The target was an ESAT-6-like protein from Microbacterium, possibly one domain of it, with this sequence: MGVAVEVDFDQMQTMIDVLLAALSDLHGAGASLSRESQLLLGGWDGEAADAYAGRHASWQTAHGYAADELTSAITSLKRALARYQDAEATILDLVV

The starting binder was an antibody Fv with these heavy and light variable domains: VH: EVQLVESGGGLVQPGGSLRLSCAASGFTFRHYDMTWVRQAPGKGLEWVSYINRKGSTTYYADSVKGRFTISRDNSKNTLYLQMNSLRAEDTAVYYCAREGVGGGDPGGRVWGQGTLVTVSS VL: DIQMTQSPSSLSASVGDRVTITCQASQDINDFLNWYQQKPGKAPKLLIYDATNLQTGVPSRFSGSGSGTDFTFTISSLQPEDIATYYCQQHFSKPYTFGQGTKVEIK

Binder residues carry the prefix H: (heavy) or L: (light) and are numbered sequentially along each chain. Target residues have no prefix. All structures were computed, and each mutation's effect on binding was calculated rather than measured.

The site was helical. In the starting model, CDR-H2 faced the acidic D10 and D17. The light chain covered a largely nonpolar patch formed by L20, L23, T71, I74 and T75, and reached the basic K78 and R79. Each variant was compared with the parent sequence, meaning the best design up to that point.

## Variant 1: L:Q27→E

L:Q27→E, in CDR-L1, was predicted to leave binding about the same. Glutamate packed against H27 as the similarly shaped glutamine had, suggesting that the added charge mattered little. Elsewhere, H:K54 gained packing on D10 and H:Y59 lost its packing on D17. The parent sequence was kept.

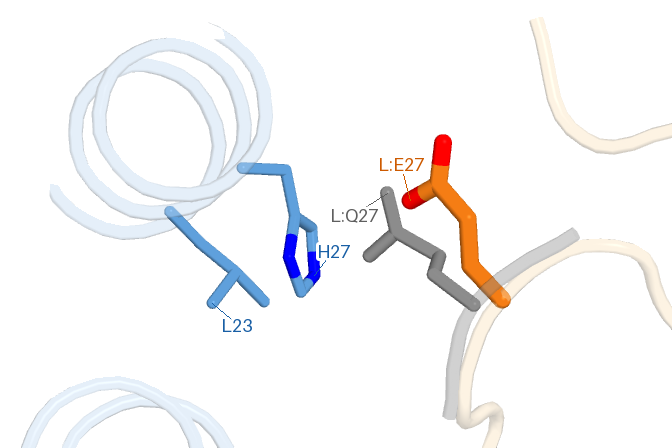
L:Q27→E beside L23 and H27, with the old side chain in gray, the new one in orange and target residues in blue. The close-ups each come from a single predicted structure, whose polar contacts are dashed; some don't hold up in repeat predictions, and the text doesn't count them.

## Variant 2: H:Y59→W

The CDR-H2 mutation H:Y59→W was computed to be roughly neutral and was not adopted. Tyrosine had packed on D17 and hydrogen-bonded to it, whereas tryptophan made no steady target contact. The H:N52 hydrogen bond to D10 and the L:S93 packing on L20 also disappeared. The contacts did not explain why these losses cost so little.

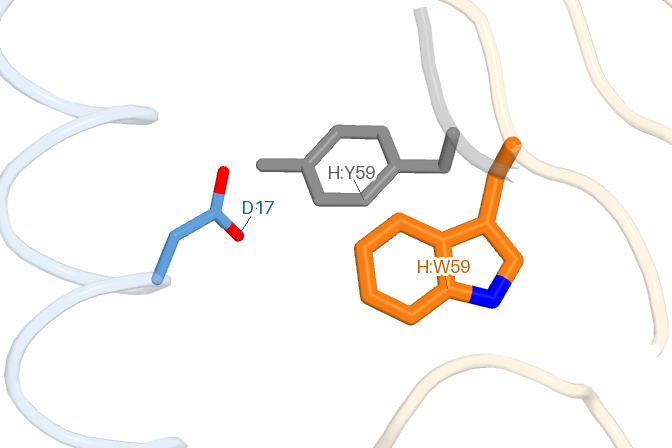
H:Y59→W shown with D17.

## Variant 3: L:F32→I

With L:F32→I in CDR-L1, the Fv was predicted to bind more weakly, so phenylalanine stayed. Both side chains packed on T75 and K78, but a flat ring may have covered them better than the smaller, branched isoleucine. The variant also lost hydrogen bonds from L:N30 to R79 and from H:N52 to D10, along with the H:Y59 packing on D17.

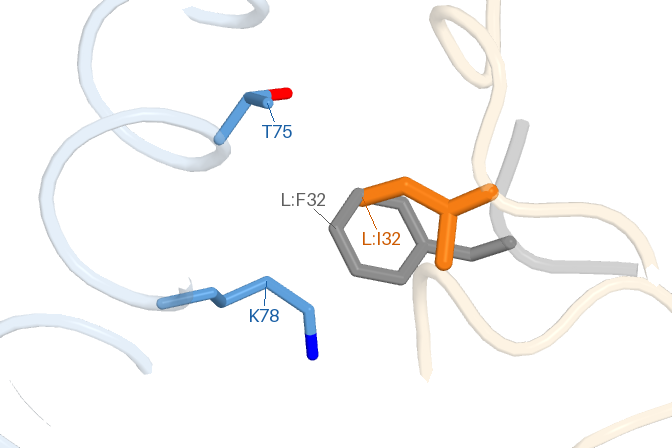
L:F32→I next to T75 and K78.

## Variant 4: L:F92→L

L:F92→L, in CDR-L3, was computed to be strongly unfavorable and was discarded. Phenylalanine had packed against L20, L23, T71, I74 and K78, while its backbone hydrogen-bonded to K78. With leucine, the complex could not be modelled reliably. Hydrophobicity alone was apparently insufficient, perhaps because the shorter side chain could not span the patch.

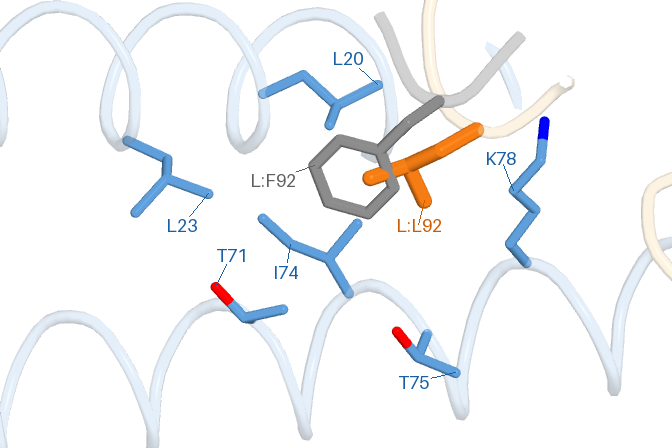
L:F92→L among L20, L23, T71, I74, T75 and K78.

## Variant 5: L:N30→E

Predicted binding hardly changed with L:N30→E in CDR-L1, and the parent sequence stood. Asparagine had packed on T75 and hydrogen-bonded to R79. Glutamate packed on T71 and T75 but formed no salt bridge with R79, despite its complementary charge. H:K54 gained packing on D10, while the H:N52 hydrogen bond and the packing by H:Y59 and L:S93 were lost. The bond between L:N30 and R79 thus seemed replaceable.

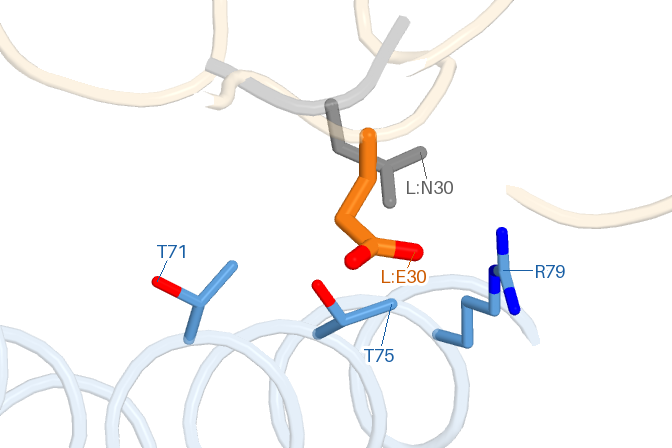
L:N30→E with T71, T75 and R79.

## Variant 6: L:F92→D

The L:F92→D variant was predicted to bind far more weakly and was rejected. No dependable binding geometry emerged. Aspartate removed the ring and would have placed a charge against L20, L23 and I74, a cost that nearby K78 was unlikely to repay.

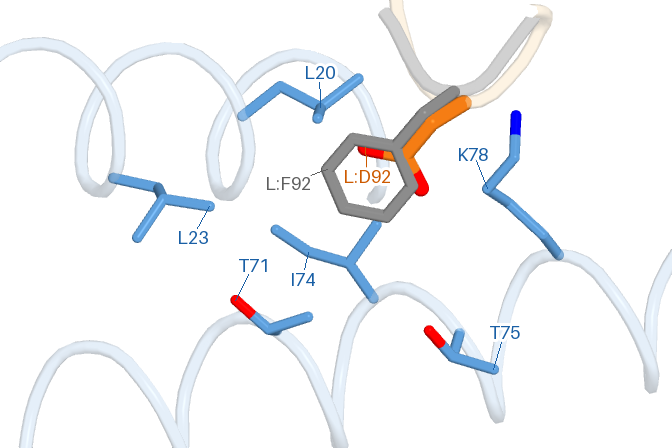
L:F92→D overlaid on the parent's pose, with L20, L23, T71, I74, T75 and K78.

## Variant 7: L:D31→Y

L:D31→Y, in CDR-L1, was computed to be unfavorable and was not carried forward. Aspartate had formed a salt bridge with R79, whereas tyrosine packed on T75. The neighboring L:N30 lost its hydrogen bond to R79 as well, and the H:N52 bond to D10 and the H:Y59 packing on D17 dropped out. Aromatic packing appeared a poor exchange for charge pairing with the arginine.

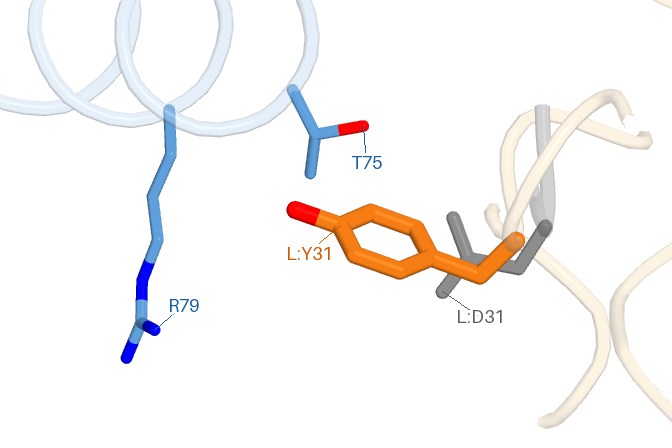
L:D31→Y near T75 and R79.

## Variant 8: L:F92→M

For L:F92→M, the prediction was weaker binding, and the parent sequence was retained. Methionine preserved the backbone hydrogen bond to K78 and packed on I74, but gave up the packing on L20, L23, T71 and K78. Its length and flexibility may explain why it did less harm than leucine, although it could not match the ring's breadth.

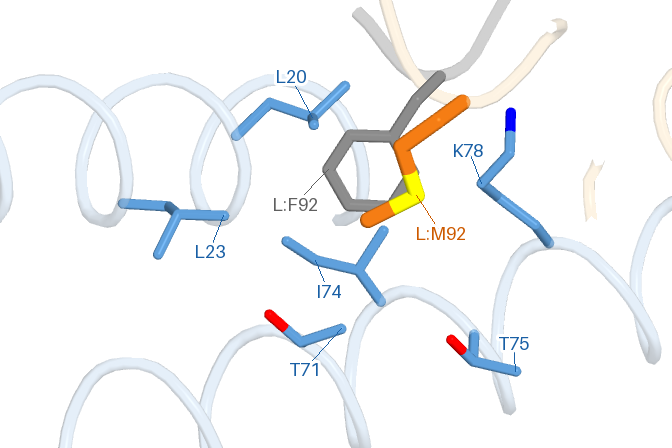
L:F92→M shown against L20, L23, T71, I74, T75 and K78.

## Variant 9: L:F92→Y

L:F92→Y was computed to be highly unfavorable and was set aside. Although tyrosine added only a hydroxyl, the placement of the Fv became uncertain, leaving no contacts to compare. The nonpolar patch may have lacked room or a hydrogen-bonding partner for that group.

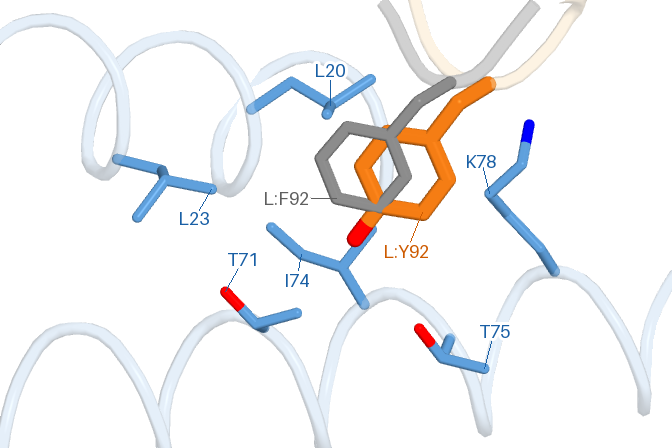
L:F92→Y surrounded by L20, L23, T71, I74, T75 and K78.

## Variant 10: L:D31→W

The Fv carrying L:D31→W was predicted to bind much more weakly, so aspartate remained. This variant yielded no trustworthy model of the complex. Like tyrosine, tryptophan removed the charge that paired with R79, and its greater bulk may have been harder to accommodate.

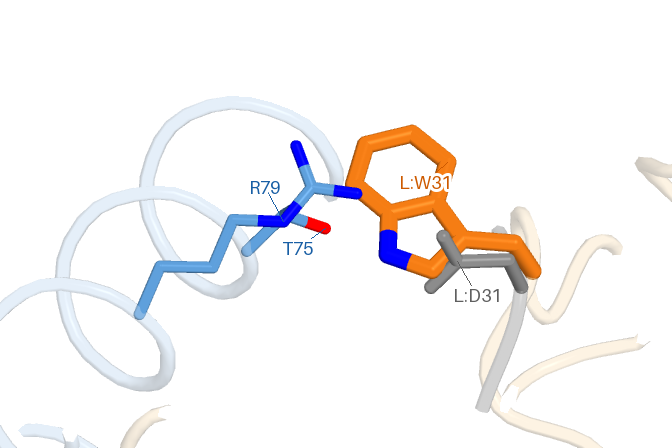
L:D31→W superimposed on the parent's pose, with T75 and R79.

## Variant 11: H:H31→N

H:H31→N, in CDR-H1, was predicted to make the Fv bind more tightly, and this variant became the parent sequence. Histidine had made no steady target contact, and asparagine only grazed A89 and L92. Nearby, however, H:T28 gained a hydrogen bond to D93, while H:Y59 lost its packing on D17. The smaller side chain may have let the loop settle against this end of the helix, making the benefit partly indirect.

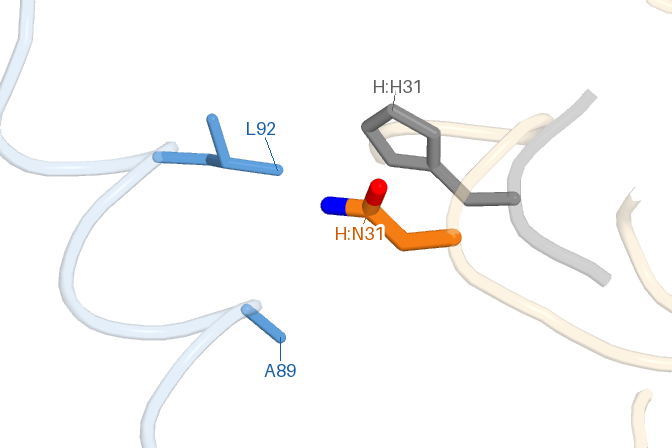
H:H31→N beside A89 and L92.

## Variant 12: H:T57→F

Added to the new parent sequence, H:T57→F in CDR-H2 was computed to be favorable and was carried forward with H:N31. Threonine had no persistent contact with the target. Phenylalanine packed on D10 and Q13, and H:Y59 regained its packing on D17. The ring probably supplied the reach that threonine lacked, since even polar residues offer carbon surfaces for packing.

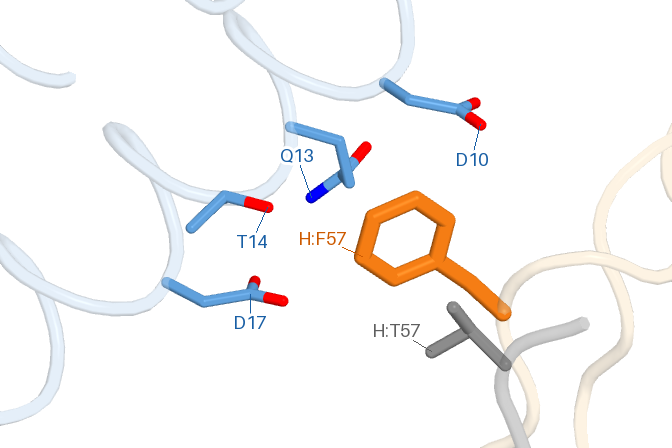
H:T57→F with D10, Q13, T14 and D17.

## Variant 13: H:Y59→R

With H:Y59→R, the Fv was predicted to bind more weakly, and tyrosine was kept. Arginine replaced the hydrogen bond and packing at D17 with a salt bridge. Hydrogen bonds also appeared from H:Y50 to Q13 and from H:N52 to D10, but H:F57 lost its packing on D10. The polar gains may not have offset disturbing that ring. The neutral tryptophan mutation had been tested before H:F57 was present, so the two were not directly comparable.

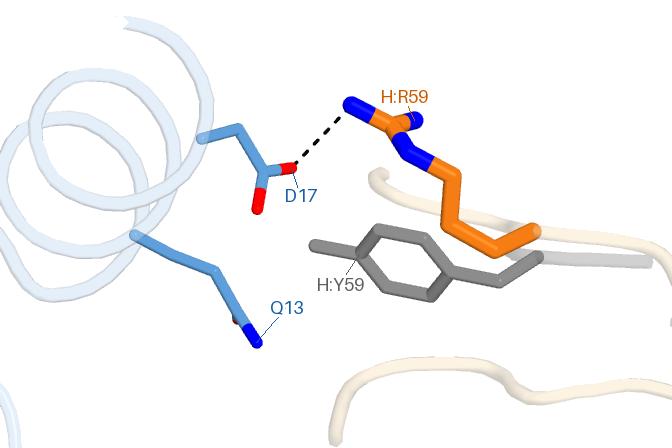
H:Y59→R next to Q13 and D17.

## Variant 14: L:F32→D

L:F32→D was computed to be unfavorable and left the parent sequence unchanged. Aspartate formed salt bridges with K78 and R79 but surrendered the packing on T75 and K78. L:N30 switched its hydrogen bond from R79 to T75, H:T28 lost its bond to D93, and H:N31 lost contact with L92. Together with the isoleucine result, this suggested that the position needed a broad ring more than a complementary charge.

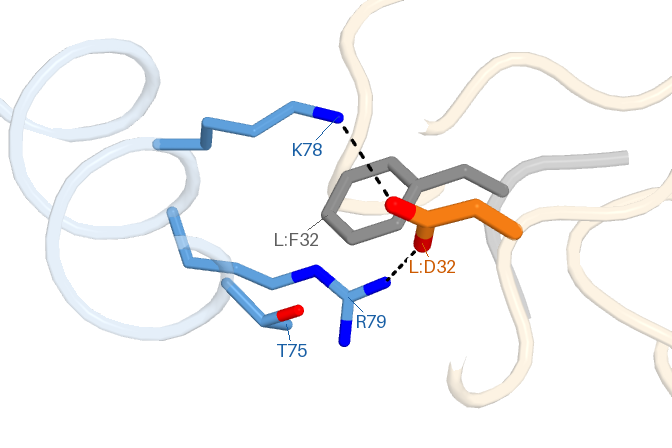
L:F32→D with T75, K78 and R79.

## Variant 15: H:V101→Y

In CDR-H3, H:V101→Y had little predicted effect on binding and was not retained. Valine had packed on D86, and tyrosine extended that contact to Q85, while H:N31 lost its packing on L92. The position appeared to have room for a ring but no net use for one.

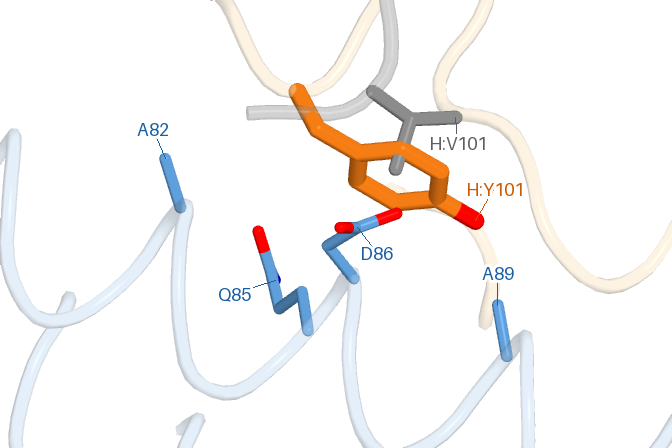
H:V101→Y near A82, Q85, D86 and A89.

## Variant 16: H:V101→T

H:V101→T was computed to be about neutral, so valine stayed. Threonine, similar in shape but polar, replaced the packing on D86 with a hydrogen bond, and H:N31 again lost its packing on L92. The new bond may have done little more than replace interactions with water.

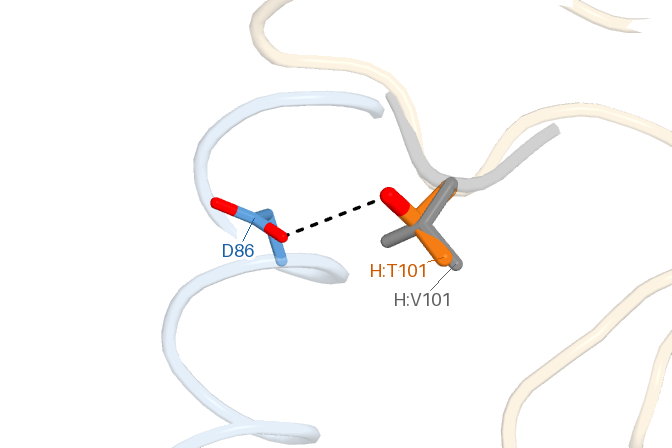
H:V101→T shown with D86.

## Final design and site preferences

The best design combined H:H31→N and H:T57→F. It was predicted to bind much more tightly than the starting Fv, with moderate confidence in the modelled interface.

Its sequence was: VH: EVQLVESGGGLVQPGGSLRLSCAASGFTFRNYDMTWVRQAPGKGLEWVSYINRKGSFTYYADSVKGRFTISRDNSKNTLYLQMNSLRAEDTAVYYCAREGVGGGDPGGRVWGQGTLVTVSS VL: DIQMTQSPSSLSASVGDRVTITCQASQDINDFLNWYQQKPGKAPKLLIYDATNLQTGVPSRFSGSGSGTDFTFTISSLQPEDIATYYCQQHFSKPYTFGQGTKVEIK

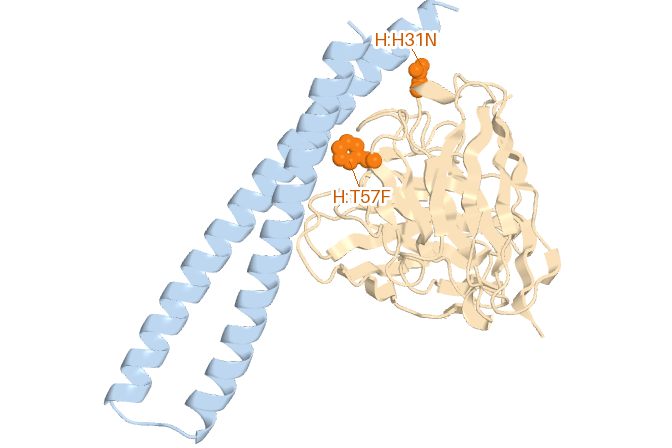
The final complex, with the target in pale blue, the binder in pale orange and side chains that differ from the start as orange spheres.

The predictions favored a light-chain anchor of two phenylalanines and an aspartate. L:F92 covered the patch around L20, L23 and I74, where aliphatic, charged and hydroxyl-bearing replacements all fared worse. L:F32 covered T75 and K78, and L:D31 paired with R79.

On the heavy chain, they favored an aromatic ring at H:57 against D10 and Q13, supported by H:Y59 at D17. They also favored a small polar asparagine at H:31 beside A89 and L92, with H:T28 bonded to D93. L:27, L:30 and H:101 tolerated the mutations tried without gaining from them. Like charges remained close between L:D28 and D68 and between H:D105 and D86, but neither pair was tested.

The models argued against altering L:F92, placing bulky aromatics at L:31, and trading ring packing for salt bridges at L:32 or H:59, even where the target offered an opposite charge.